# Nanobody edits against a DUF6221 family protein

The target is a DUF6221 family protein from Actinomycetes.

Target sequence: MDELITFLRERLDEDERVASTAGDGGDCGTWTTTGETVDFDQYEISGFHPSTGAHVARHDPARTLREVEAKKRILDELEGFIAEAEDLPQDERNADKAEGFGILRLMALPYSDHPAYQEEWRP

Starting nanobody, numbered sequentially: EVQLVESGGGLVQPGGSLRLSCTASGMTSGRNFLGWYRQAPGNQRELAATIGITGLTLYADSVKGRFTISRDKNTVYLQMNSLKPEDTAVYYCHLRIYLKGGGYVTYWGQGTQVTVSS

In silico complex, binder last:
């Protein structure tokens, strides 16, 4: 049970690190696209198929950091929910804890290709 | 200093309703759950209902369908319907604040008596 929460925190921390260090650690985390070109703030690269460039620019580091922040807040709330369920009568605890872990398993799906992912977490 | 101020207890007949409220003052922002535990004579204090900042709720099976917890920032409300003699207890407002480095701090209200008797 704690392994899933630890896994998620490690994955979210890694996503944050990669996004926050993009472009040599500067504030070059907002990307735009025009035609075949993606502008990465400090430099631009051309030759993209326009749909590929649009996908790249849509998923810039600034967006990734906002997503990570939201997911960390959700993870924190769910961890608290599971801890609160420990104060239920013993025969009631497992159902509510399983509900909380069910949501955590959904949050882990984007990382299901990671070597530390455990197939038993798959919803 | 964190303080919890409860109100709304009293004496009601079986099948009646009461609404408890609790306001937490002096707390900092952060992840927390705010709700109620109850303690009947001779029993351990047990969780009745609690609600997180995002609105996630937990209910003991003994109150599901009859009690509704709701929250507006630092104030929590417990609507208790279809009350039974078994619901007779002291109801304590409970705040658990989860710390950034791990662990939590717990605060309790003074308690309010709910008595369900014919």
């Amino acid at each position: 049970m704690d392994e899933l929460i630890t896994f998620l925190r490690e994955r979210l921390d890694e996503d944050e690190r990669v996004a926050s260090t993009a472009g040599d650690g500067g504030d070059c985390g907002t990307w735009t696209t025009t035609g075949e070109t993606v502008d990465f703030d400090q430099y631009e690269i051309s030759g993209f198929h326009p749909s590929t460039g649009a996908h790249v620019a849509r998923h810039d580091p600034a967006r990734t950091l906002r997503e990570v922040e939201a997911k960390k807040r959700i993870l924190d709330e769910l961890e608290g929910f599971i801890a609160e369920a420990e104060d239920l009568p013993q025969d009631e605890r497992n159902a509510d804890k399983a509900e909380g872990f069910g949501i955590l398993r959904l949050m882990a799906l984007p990382y299901s290709d990671h070597p530390a992912y455990q197939e038993e977490w798959r919803p | 200093e964190v303080q919890l101020v409860e109100s709304g207890g009293g004496l009601v007949q079986p099948g009646g309703s009461l609404r408890l409220s609790c306001t937490a003052s002096g707390m900092t922002s952060g992840r927390n759950f705010l709700g109620w535990y109850r303690q009947a004579p001779g029993n351990q204090r047990e969780l009745a209902a609690t609600i997180g900042i995002t609105g996630l709720t937990l209910y003991a099976d003994s109150v599901k369908g009859r009690f509704t917890i709701s929250r507006d920032k630092n104030t929590v409300y417990l609507q208790m319907n279809s009350l039974k003699p078994e619901d007779t207890a002291v109801y304590y407002c409970h705040l658990r604040i989860y710390l950034k480095g791990g662990g939590y701090v717990t605060y309790w209200g003074q308690g309010t008596q709910v008595t369900v008797s014919s």

All structures and binding outcomes here are computed predictions, not measurements.

## CDR contacts along the target helix

### Trial 1

Problem: Binder R31, in CDR1, forms salt bridges with target D76 and E79. Binder L58, in CDR2, rests against target F81, E84, A85 and D96. How does R31->Q + L58->I change binding?

Solution: Predicted binding stays about the same, so the starting design remains the current lead. The nanobody docks differently, with Q31 making no lasting contact and I58 meeting target A98. The tie therefore says little about either residue in the original pose.

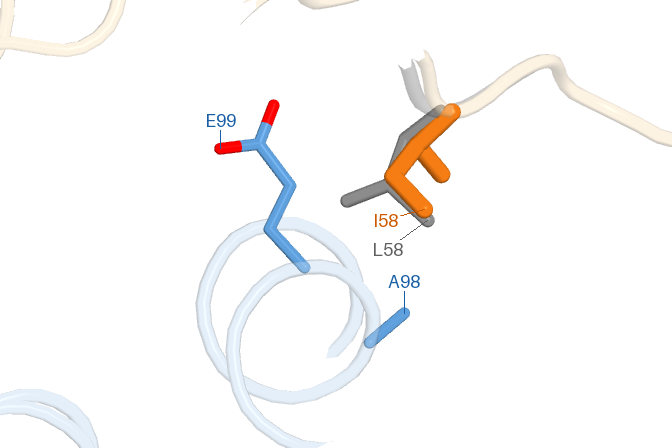
L58->I near target A98 and E99, with the old binder overlaid on the new pose (old side chain gray, new orange, target residues blue). Throughout, dashed lines are the polar contacts of just the one model drawn; some don't hold up in repeat predictions, and the text doesn't count them.

### Trial 2

Problem: Binder F33, in CDR1, lies against target G80, F81 and E84, while V105, in CDR3, has no stable contact. Does F33->Y + V105->P lose affinity?

Solution: No, it gains predicted affinity and becomes the current lead. Y33 keeps the ring's packing and adds hydrogen bonds to the backbone of target E77 and F81. The hydroxyl is a plausible cause, though P105, still off the interface, may contribute.

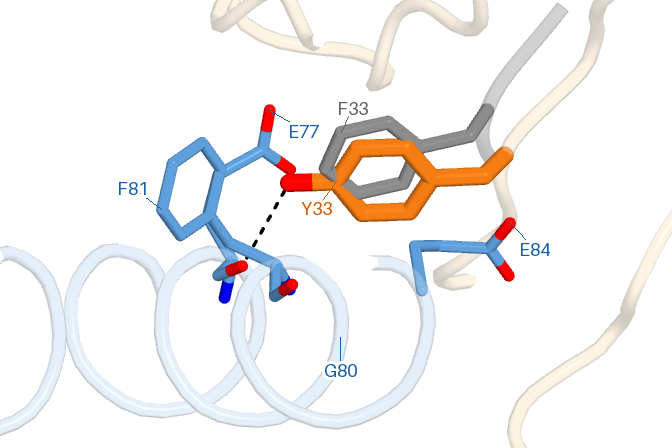
F33->Y with target E77, G80, F81 and E84.

### Trial 3

Problem: Binder L56, in CDR2, packs against target E77 and F81, and Y104, in CDR3, grazes target E79. Is L56->V + Y104->L favourable?

Solution: It is predicted to be strongly unfavourable and is dropped. No reliable pose emerges. The shorter valine may fall short of target F81, but the two edits cannot be separated.

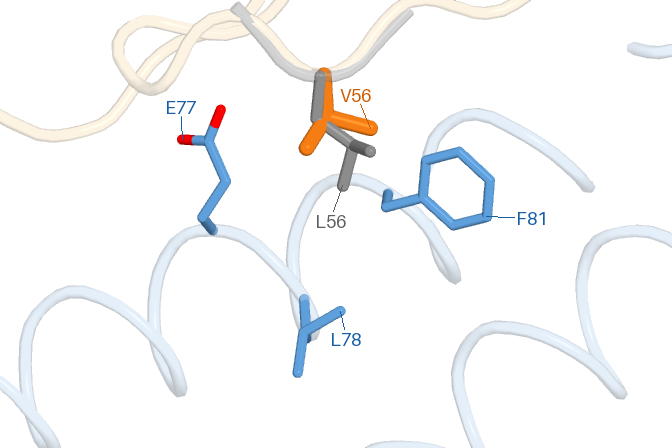
L56->V overlaid on the earlier pose, with target E77, L78 and F81.

## CDR3 and the surroundings of target E77

### Trial 4

Problem: Binder K100, in CDR3, makes no lasting contact with the target. What does K100->S do to binding?

Solution: It boosts predicted binding and joins the current lead. S100 has no lasting contact either, so the contacts do not explain the gain.

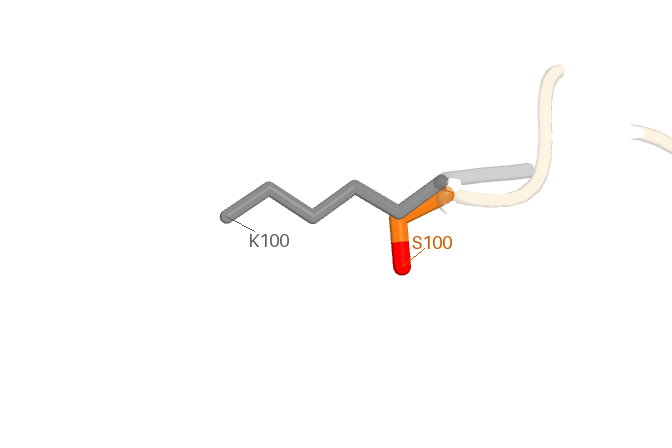
K100->S, with no target residue close enough to draw.

### Trial 5

Problem: Binder T54, in CDR2, hydrogen-bonds to target E77 through both side chain and backbone. Does T54->L cost affinity?

Solution: No, predicted affinity rises, and the edit is kept. L54 gives up the side-chain bond but packs against target R73 and E77. It retains its backbone bond to target E77, and binder G55 and L56 add their own. Leucine probably covers the nonpolar stems of these charged residues and helps seat the loop around the carboxylate.

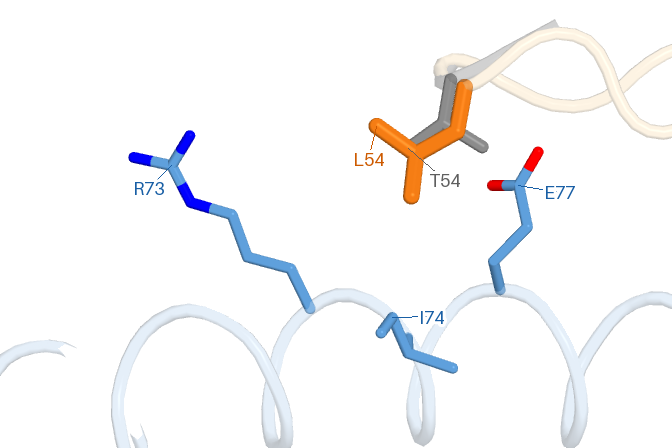
T54->L with target R73, I74 and E77.

### Trial 6

Problem: Binder Y33 hydrogen-bonds to the backbone of target E77 and F81 and lies against G80, F81 and E84. Would Y33->I help binding?

Solution: No, it is predicted to be very unfavourable, and Y33 stays. I33 touches only target G80 and E84. Binder Y37, L47 and H94 pick up contacts with target E84, while binder R31 loses its salt bridge to target E79. This suggests that the interface slips when a branched side chain replaces the flat ring.

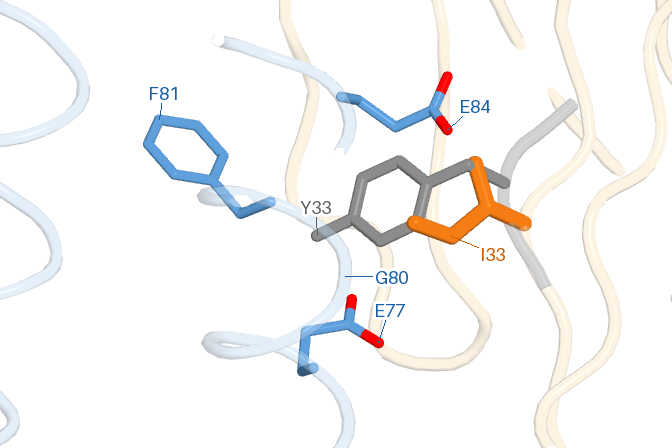
Y33->I with target E77, G80, F81 and E84.

### Trial 7

Problem: Binder G52, in CDR2, only brushes target E77. How does G52->E affect binding?

Solution: It severely erodes predicted binding and is discarded. The variant has no dependable pose. Glutamate likely crowds the loop and brings negative charge close to target D76 and E77.

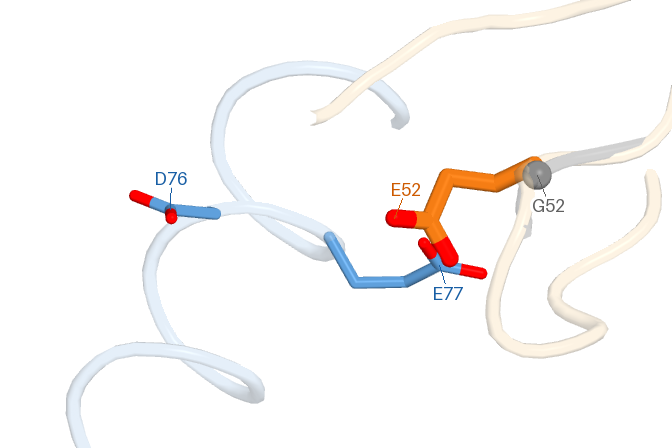
G52->E overlaid on the earlier pose, with target D76 and E77.

### Trial 8

Problem: Binder I53, in CDR2, bonds to target E77 through its backbone. In CDR3, Y104 skims target E79 and T106 has no stable contact. Does I53->V + Y104->S + T106->D lose affinity?

Solution: No, predicted affinity improves, and all three enter the current lead. V53 keeps the backbone bond, S104 and D106 make no lasting contact, and binder Y98 loses a hydrogen bond to the backbone of target G80. These changes do not account for the gain, and no single edit can be credited.

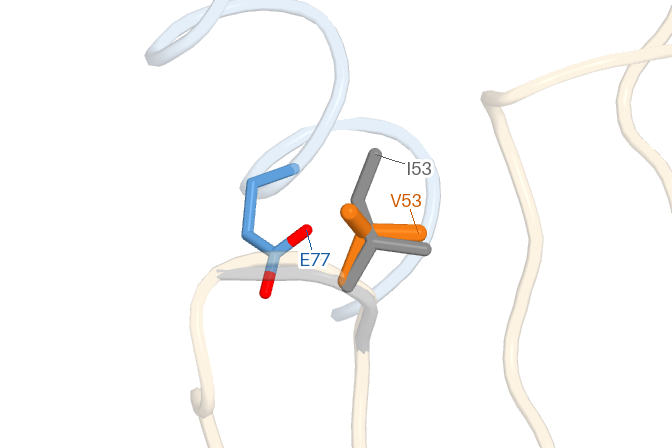
I53->V with target E77.

## The surface around target F81

### Trial 9

Problem: Binder L58 nestles among target F81, E84, A85, L88 and D96. Is L58->G a favourable change?

Solution: No, the prediction is far poorer, and L58 stays. No convincing pose is found. Removing the side chain probably uncovers a largely nonpolar patch and may also loosen the binder's strand.

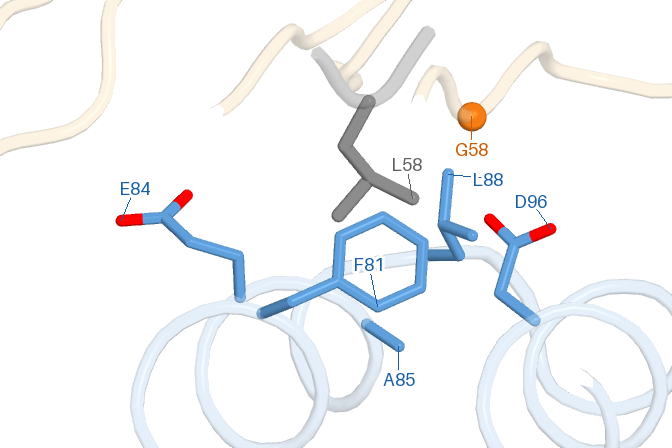
L58->G with target F81, E84, A85, L88 and D96.

### Trial 10

Problem: Binder R31 pairs with target D76 and E79, Y33 bonds to the backbone of target E77 and F81, and Y59, in CDR2, grazes target L88. What does R31->K + Y33->F + Y59->W do to binding?

Solution: It erodes predicted binding, so the current lead stands. K31 keeps both salt bridges, and W59 only brushes target L88 and E92. F33 keeps the packing but loses both hydrogen bonds, and binder L58 loses contact with target L88. The missing hydroxyl is a likely cause, consistent with trial 2, though neither trial isolates it.

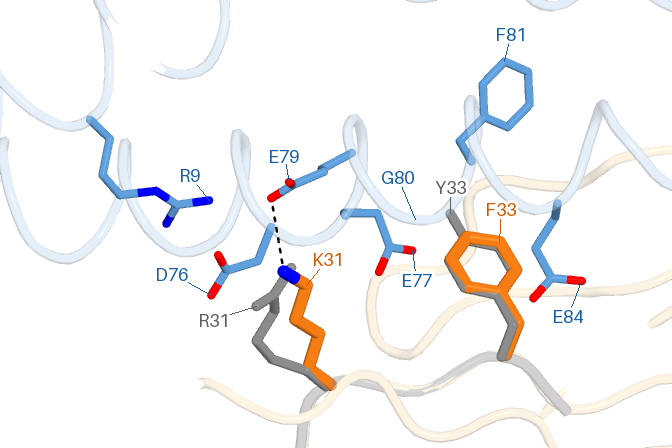
Y33->F + R31->K with target R9, D76, E77, E79, G80, F81 and E84.

### Trial 11

Problem: Binder L56 packs against target E77 and F81, and its backbone bonds to E77. Does L56->W lose affinity?

Solution: Yes, predicted affinity falls sharply, and the edit is dropped. No trustworthy pose results. The rigid indole is probably too bulky for the space beside target F81.

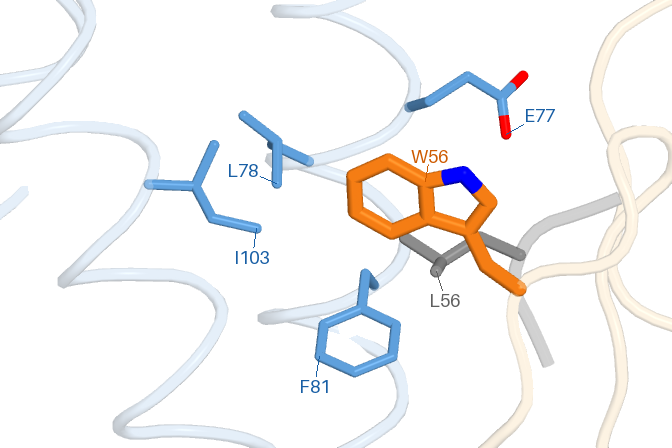
L56->W with target E77, L78, F81 and I103.

## Side chains facing target R73, E77 and F81

### Trial 12

Problem: Binder L54 covers target R73 and E77, with a backbone bond to E77. Is L54->K good for binding?

Solution: It is predicted to be highly unfavourable and is not kept. The model finds no reliable pose. Although lysine could pair with target E77, it may be repelled by target R73, and it lacks leucine's nonpolar tip.

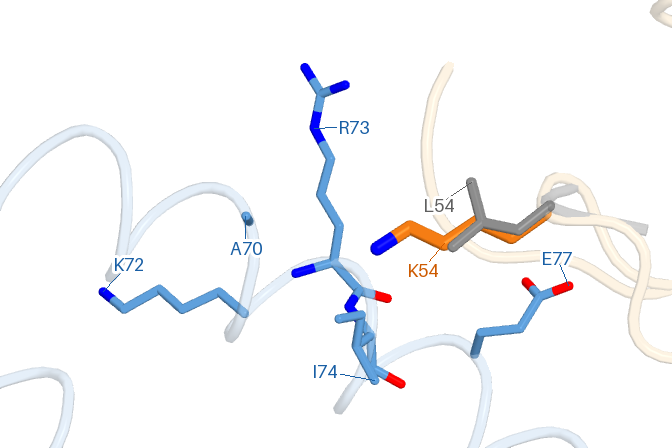
L54->K overlaid on the earlier pose, with target A70, K72, R73, I74 and E77.

### Trial 13

Problem: Binder L54 rests on target R73 and E77, and L56 on target E77 and F81. How does L54->F + L56->V change binding?

Solution: Predicted binding is much weaker, and both leucines stay. There is no credible pose. L56->V also appears in trial 3, which casts suspicion on valine, but it is never tested alone and F54 may fit poorly too.

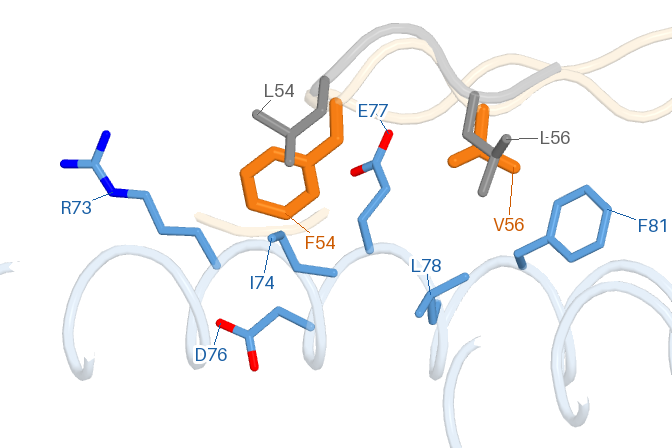
L56->V + L54->F overlaid on the earlier pose, with target R73, I74, D76, E77, L78 and F81.

### Trial 14

Problem: Binder L54 packs against target R73 and bonds through its backbone to target E77. Does the similarly sized L54->N lose affinity?

Solution: Yes, the predicted loss is large, and the current lead holds. N54 hydrogen-bonds to target E77 but loses the backbone bond and the packing on R73. Binder R31 loses both salt bridges, despite gaining a bond to the backbone of target D76. Nonpolar coverage at position 54 appears to matter more than a side-chain hydrogen bond.

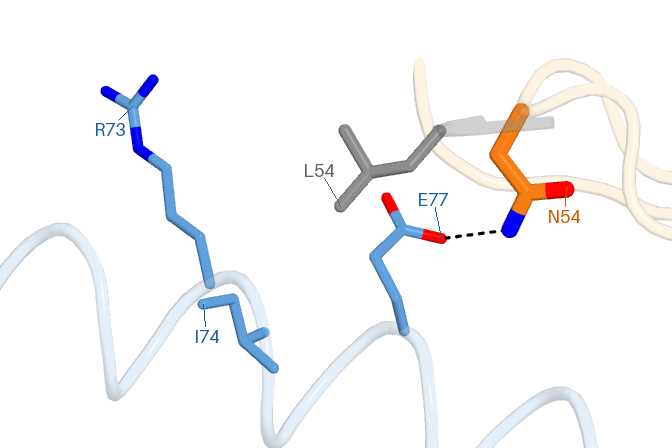
L54->N with target R73, I74 and E77.

### Trial 15

Problem: Binder Y33 spans target G80, F81 and E84 and bonds to the backbone of target E77 and F81. Is Y33->S favourable?

Solution: No, it is predicted to be unfavourable, though less so than isoleucine, and is dropped. S33 touches only target E84. Its hydroxyl presumably cannot reach the backbone sites that tyrosine does.

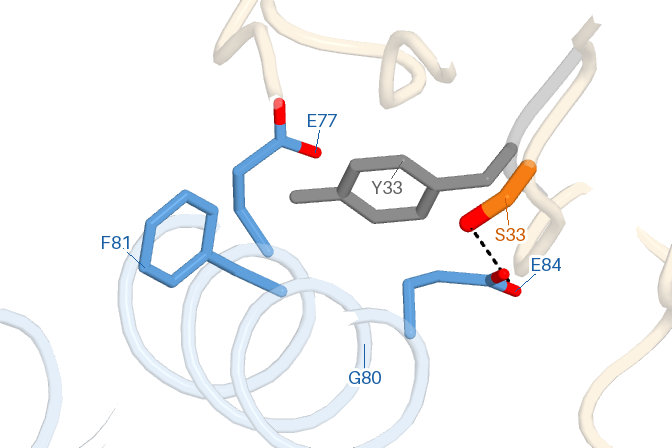
Y33->S with target E77, G80, F81 and E84.

### Trial 16

Problem: Binder L56 sits against target E77 and F81. What effect does L56->M have on binding?

Solution: It leaves predicted binding essentially unchanged, so L56 stays. M56 keeps the packing and the backbone bond to target E77, and also reaches target L78. Flexible methionine seems to fit where tryptophan does not, but the extra contact brings no clear gain.

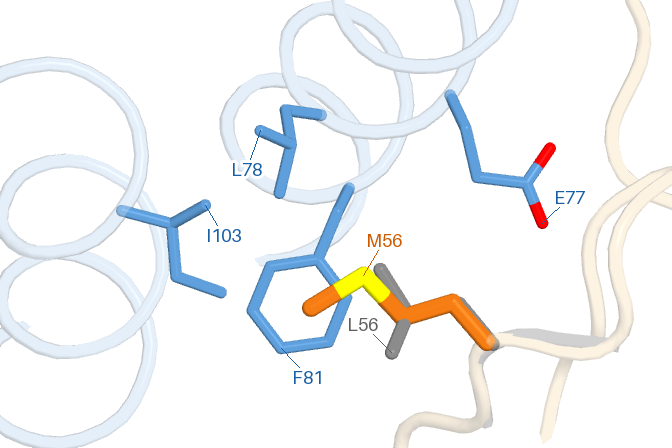
L56->M with target E77, L78, F81 and I103.

## What this target wants from a binder

The best design comes from trial 8 and carries F33->Y + I53->V + T54->L + K100->S + Y104->S + V105->P + T106->D. Its interface is modelled with confidence, and it is predicted to bind far better than the start.

Final sequence: EVQLVESGGGLVQPGGSLRLSCTASGMTSGRNYLGWYRQAPGNQRELAATIGVLGLTLYADSVKGRFTISRDKNTVYLQMNSLKPEDTAVYYCHLRIYLSGGGSPDYWGQGTQVTVSS

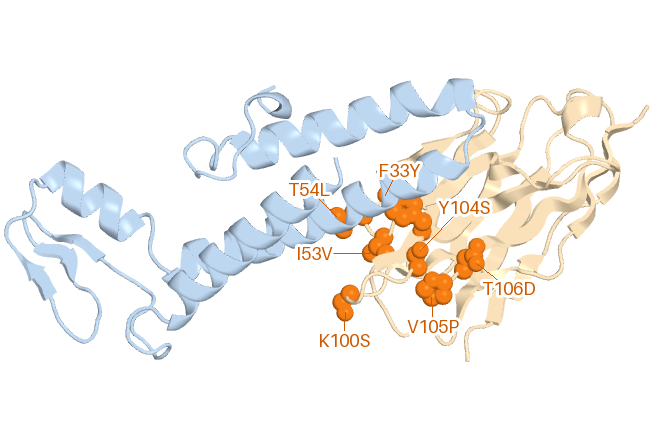
The final complex, with the target pale blue, the binder pale orange and side chains that differ from the start as orange spheres.

The predictions favour a binder that combines close packing with hydrogen bonds along an acidic helix. At binder position 33 they favour tyrosine, whose ring covers target G80, F81 and E84 while its hydroxyl reaches the backbone. In CDR2 they favour glycine at 52 and backbone bonds from residues 53 to 56 to target E77. Medium-sized nonpolar side chains suit the nearby surface: leucine at 54 and 58, and leucine or methionine at 56.

Charged and polar contacts complete the modelled interface. Binder R31 pairs with target D76 and E79, though the tie in trial 1 leaves its necessity uncertain. Binder R96 pairs with target E84 and D87, and binder Y37 and Y98 hydrogen-bond to target D87 and E84, respectively. Positions 37, 96 and 98 are never edited, so their preferences are untested. The CDR3 edits that are carried forward make no lasting target contact, and their role is unexplained.

The predictions argue against isoleucine or serine at 33, glutamate at 52, lysine or asparagine at 54, tryptophan at 56 and glycine at 58. Valine at 56 and phenylalanine at 54 are also suspect, although each is seen only alongside another edit.